Engineer: How does a binder grip a surface where greasy side chains lie among charged ones? That is the problem posed by this site on YaaA, an S4 domain-containing protein from Bacillota, whose strands display leucines and isoleucines beside a glutamate and several lysines. The binder is a nanobody, with both chains numbered sequentially.

Target: MIVKIHTQYITLGQFLKLAGLISTGGQARKFIEDNKILVNGAAAQQRGKKIHPGDLVIVNKNEYTVTR

Starting nanobody: QVQLQESGGGLVQSGGSLRLSCAASRNVSDFLTMGWYRQAPGNQRELVASINSQGFTSYVDSVKGRFTISRDIAENTVYLQMNSLNPEDTAVYYCKGSDFRGDRYEQYWGKGTQVTVSS

Predicted complex (target, then binder):
Amino acid sequence: MIVKIHTQYITLGQFLKLAGLISTGGQARKFIEDNKILVNGAAAQQRGKKIHPGDLVIVNKNEYTVTR
Amino acid sequence: QVQLQESGGGLVQSGGSLRLSCAASRNVSDFLTMGWYRQAPGNQRELVASINSQGFTSYVDSVKGRFTISRDIAENTVYLQMNSLNPEDTAVYYCKGSDFRGDRYEQYWGKGTQVTVSS
């Protein structure tokens, strides 16, 4: 799946909302606690983690490529 | 060991078409995702198109409507049909597969096939 961004980066919390995985930013912390999230193969645990174009985000077993 | 082998690259005139093939050494439906990436000289390798284990496809904006990713499960092959090619599509095209081995995310890459689009 592809998530297109129009900025130099977005946060993990913003990514989750943009990808339709959460409805509000307030849901991000619990979602991250309850799900396996990798960014470029490394575990991601902070809603403030920066995600750039070209990054690969895995949420459980779903693969997302972030593009500009 | 997972092996991916691309074929179908070559020289083509602008406006032309090519079909790339990626033969896999195991069942293509067993990958979490398979996809095509490309790398032009001086650029980073970039995603072109992907297909997941459920058959859901994704494309970058620059190729939407021109390129089609597909798979043939019986042949263990993933394809990239490239239509309306232009010189900006010139690159080495790489097949990628990904899966989990236990908890480890793994990626597998082919050696690449050159696509050259002349004006």

Analyst: Every structure and binding effect here is computed, and none is measured.

Engineer: The first step is F56N+E106L, in the binder's CDR2 and CDR3. Neither original residue steadily touches the target. Does this improve binding, or is it a liability?

Analyst: Neither; it's predicted to be about neutral. The new residues make no steady contact either, which probably explains it. The start remains the baseline.

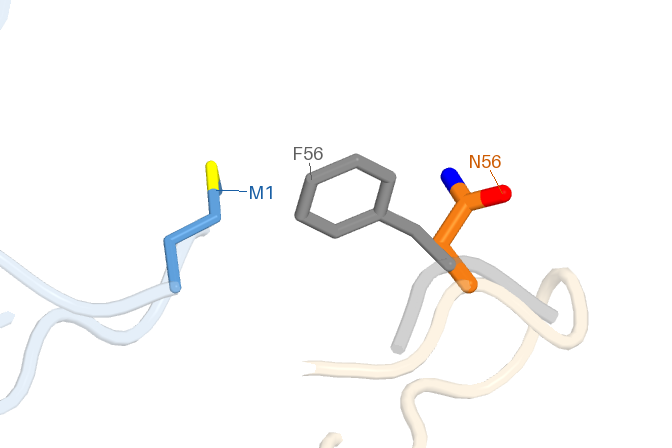
F56N near target M1, with old side chains gray, new ones orange and target residues blue. Only one of the repeated predictions is pictured each time, with dashes for its possible hydrogen bonds; a bond that most other predictions lack is treated as absent in the text.

Engineer: L32 in CDR1 rests against target K61, and F100 in CDR3 against target L38, I58 and K61. True or false: L32E+F100L strengthens binding.

Analyst: False; predicted binding gets much weaker, with no reliable pose. Leucine may cover the hydrophobic patch less fully than a ring, or glutamate may be costly to bury.

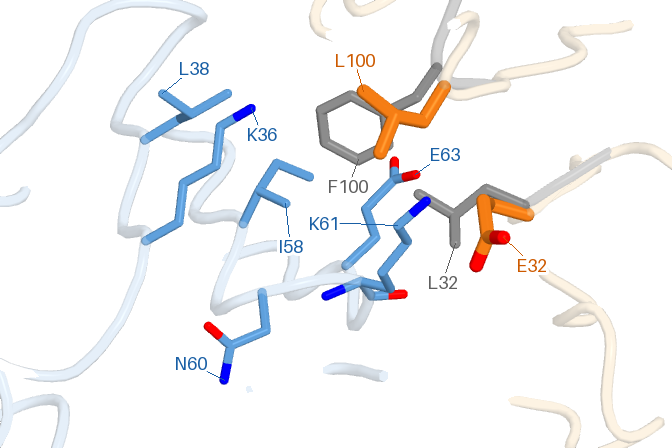
L32E+F100L overlaid on the baseline pose, with target L38, I58 and K61.

Engineer: Y105 in CDR3 lies on target L56 and I58 and hydrogen-bonds to target E63. Does L32I+Y105F give the target a stronger partner?

Analyst: Yes, a stronger one in the prediction, and it becomes the baseline. I32 only grazes target K61 and E63, while F105 covers target L38, L56 and I58. The hydrogen bond goes, as does binder D103's salt bridge to target K36. Nonpolar packing may outweigh those losses, though either replacement could be responsible.

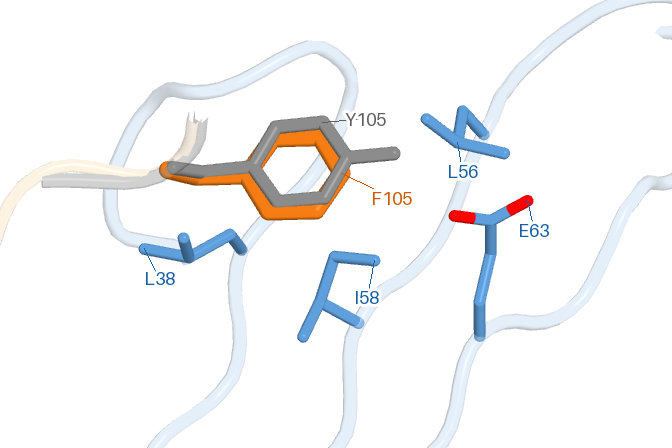
Y105F with target L38, L56, I58 and E63.

Engineer: Y59 in CDR2 brushes target I2, and F105 covers that hydrophobic patch. With Y59K+F105K, would the complex be more or less stable?

Analyst: Much less stable, by prediction, and no convincing pose emerges. A lysine at 105 would plausibly put charge against hydrocarbon, although Y59K may contribute.

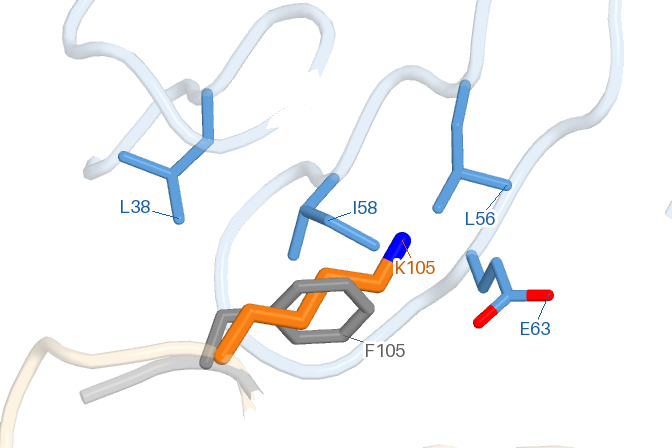
F105K overlaid on the baseline pose, with target L38, L56, I58 and E63.

Engineer: T33 in CDR1 sits against target E63, while binder F56 has no steady partner. Does T33A+F56I damage the interface?

Analyst: No, it likely benefits predicted binding, and both replacements join the baseline. A33 still touches target E63, and I56 has no steady contact. Alanine might leave the glutamate more room, but the contacts don't explain the gain.

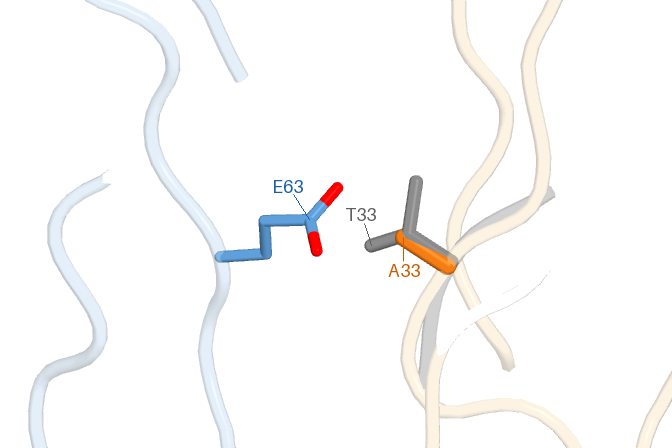
T33A beside target E63.

Engineer: I56F+F105Y restores two starting residues, replacing an isoleucine without steady contacts and the phenylalanine on the patch. Improvement or liability?

Analyst: A predicted liability. F56 makes no steady contact; Y105 keeps the packing and regains the hydrogen bond to target E63. That bond may not repay the cost of stripping water from the hydroxyl, but position 56 changes too.

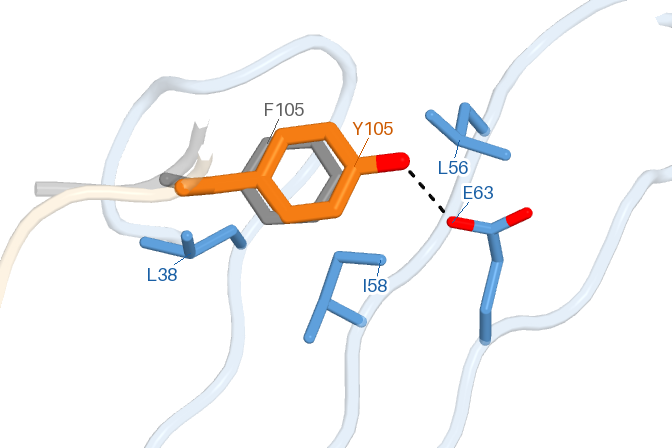
F105Y with target L38, L56, I58 and E63.

Engineer: Binder I32 lightly touches target I58, K61 and E63, and N52 in CDR2 grazes target M1. True or false: I32W+N52F strengthens binding.

Analyst: False; modelled binding falls sharply, and the pose becomes uncertain. Light contact needn't mean spare room, and either ring could crowd the interface.

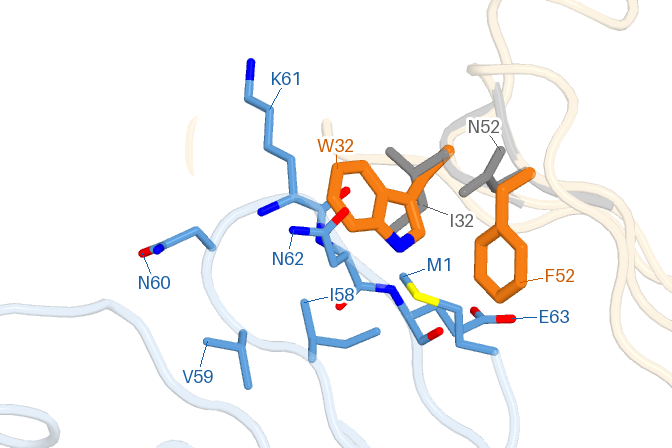
I32W+N52F overlaid on the baseline pose, with target M1, I58, K61 and E63.

Engineer: K96 in CDR3 forms a salt bridge with target E63, and F100 now lies against target K36, L38 and I58. Does K96L+F100Y make a stronger partner?

Analyst: No, a far weaker one is predicted, without a dependable pose. Leucine cannot balance the glutamate's charge, and tyrosine brings a hydroxyl to a largely nonpolar spot. Either could account for it.

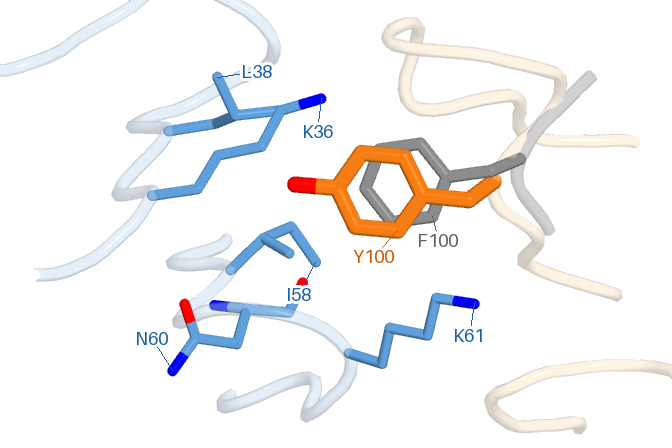
F100Y overlaid on the baseline pose, with target K36, L38 and I58.

Engineer: S58 in CDR2 nestles against target M1 and I2, and F105 against target L38, L56 and I58. Would S58V+F105Y leave the complex more or less stable?

Analyst: Far less stable, as computed. V58 keeps the same neighbours, and Y105 again packs and hydrogen-bonds to target E63, so the contacts don't explain the drop. Both steps restoring tyrosine lose ground, which casts suspicion on it, but valine's branching may also fit poorly.

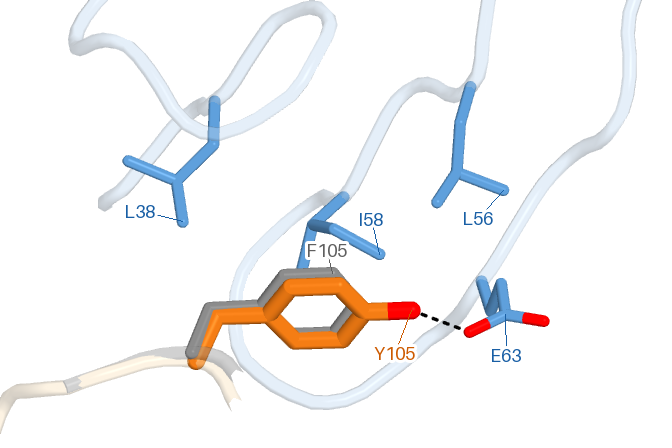
F105Y with target L38, L56, I58 and E63.

Engineer: Binder A33 touches target E63, and S98 in CDR3 hydrogen-bonds to it. Does A33R+S98K damage the interface?

Analyst: Yes, predicted binding suffers badly, and no pose is trustworthy. Positive charges look attractive near glutamate, but binder K96 already pairs with it. Two more long cations probably crowd and repel one another.

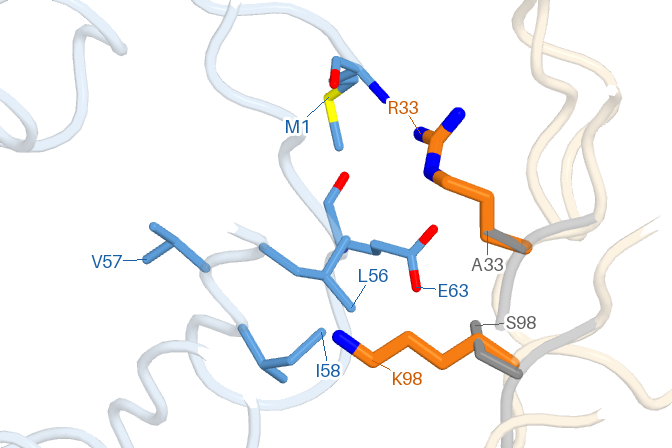
A33R+S98K overlaid on the baseline pose, with target M1, I58 and E63.

Engineer: S58Y+F100E replaces the serine against target M1 and I2 and the ring against target K36, L38 and I58. Does it help or hurt?

Analyst: It's a severe predicted liability, with no settled pose. Tyrosine may be too bulky at 58, and glutamate suits the hydrophobic patch poorly despite the nearby lysine.

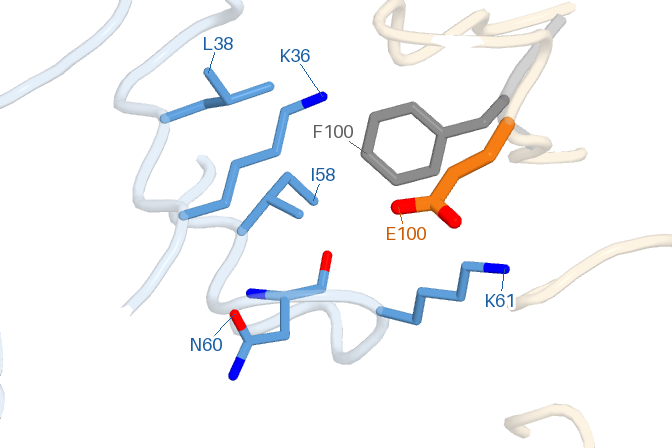
F100E overlaid on the baseline pose, with target K36, L38 and I58.

Engineer: Binder Y59 skims target I2, and D103 in CDR3 has a backbone hydrogen bond to target K36. True or false: Y59F+D103G strengthens binding.

Analyst: False; binding is expected to weaken greatly, and the pose is unresolved. Glycine can still make backbone bonds but might loosen the loop. The lost tyrosine hydroxyl could matter too.

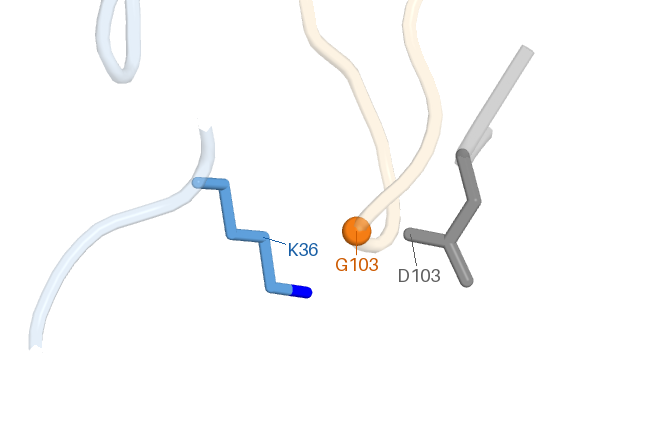
D103G beside target K36.

Engineer: F100M+D103I changes both CDR3 residues touching target K36, including the ring on target L38 and I58. Is that a stronger partner?

Analyst: No, a much weaker one in the model. M100 reaches only target L38, and I103 has no steady contact. Thinner packing and the missing backbone bond are both plausible causes.

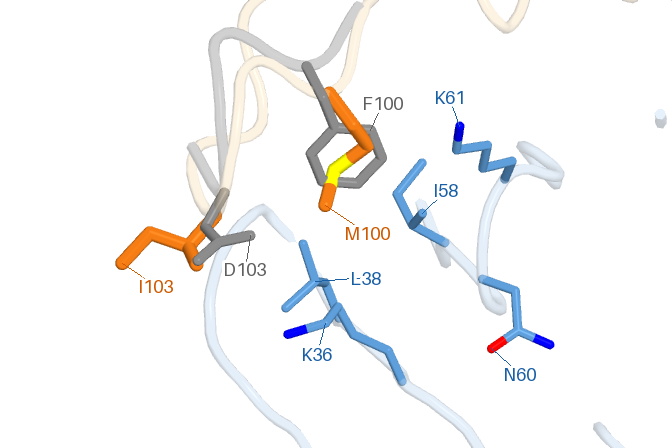
F100M+D103I with target K36, L38 and I58.

Engineer: Take S98I+F105R, replacing the serine bonded to target E63 and the ring over target L38, L56 and I58. More or less stable?

Analyst: Much less stable, the prediction says, with no credible pose. The chemistry seems backwards: hydrocarbon beside the carboxylate, and charge on the hydrophobic patch.

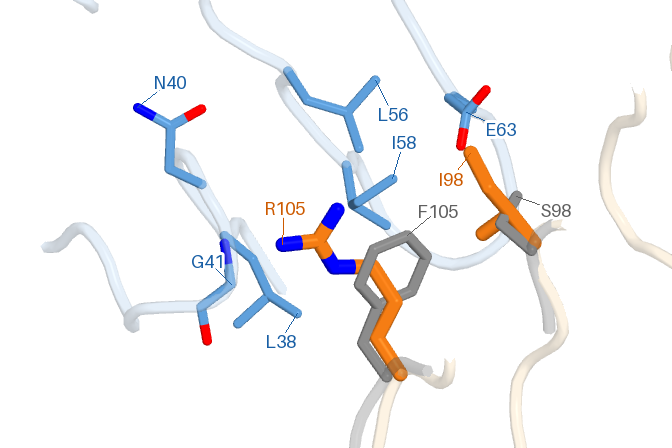
S98I+F105R overlaid on the baseline pose, with target L38, L56, I58 and E63.

Engineer: Binder N52 just reaches target M1, and S98 bonds to target E63. Does N52Y+S98Y damage the interface?

Analyst: Yes, modelled binding suffers heavily, and placement is uncertain. Tyrosine offers a hydroxyl, but much farther out than serine's, and either ring may not fit.

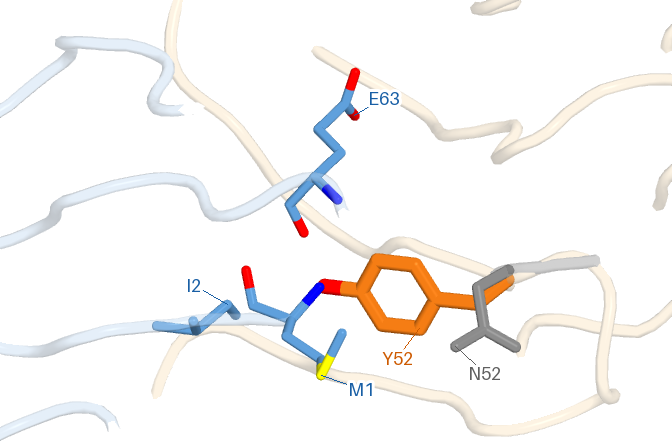
N52Y overlaid on the baseline pose, with target M1, I2 and E63.

Engineer: Binder S58 contacts target M1 and I2, while Q107 in CDR3 grazes target L56. Is S58I+Q107M an improvement or a liability?

Analyst: A large predicted liability, without a reliable pose. Valine, tyrosine and isoleucine at 58 all accompany steep losses, suggesting limited room, though none appears alone.

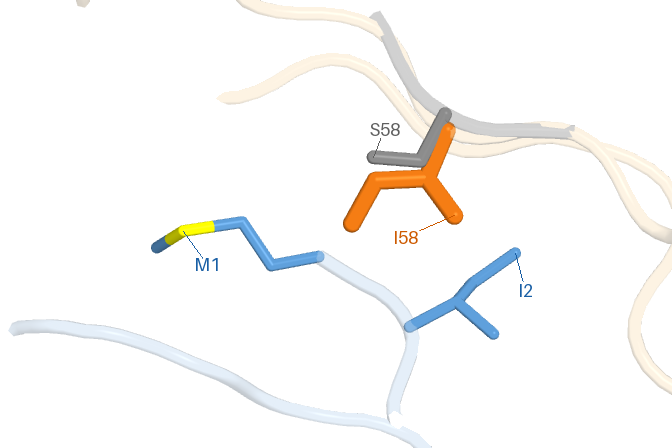
S58I overlaid on the baseline pose, with target M1 and I2.

Engineer: Which design comes out best, and what does this target want?

Analyst: The best carries L32I+T33A+F56I+Y105F. Its predicted binding is far better than the start's, with moderate confidence in the interface.

Final nanobody: QVQLQESGGGLVQSGGSLRLSCAASRNVSDFIAMGWYRQAPGNQRELVASINSQGITSYVDSVKGRFTISRDIAENTVYLQMNSLNPEDTAVYYCKGSDFRGDRFEQYWGKGTQVTVSS

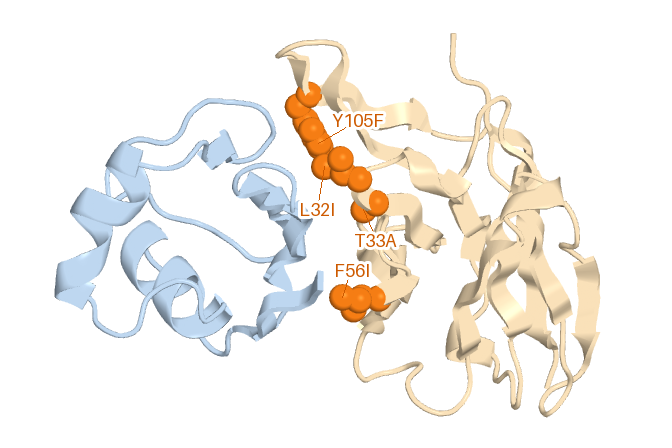
The whole final complex, target pale blue and binder pale orange, with side chains that differ from the start as orange spheres.

Analyst: The predictions favor phenylalanines at binder positions 100 and 105, together covering target L38, L56 and I58. Around target E63 they favor compact partners, A33 and the hydrogen-bonding S98, plus one positive charge from K96. The binder also keeps a small S58 against target M1 and I2, and D103's backbone bond to target K36. Framework L47 packs against target I2 and T65, and framework D61 pairs with target K4, though neither is varied.

Since replacements come in pairs, individual preferences remain inferences. The predictions argue against charge on the hydrophobic patch, extra cations around target E63, bulky rings at binder 32, 52 or 98, and larger side chains at binder 58.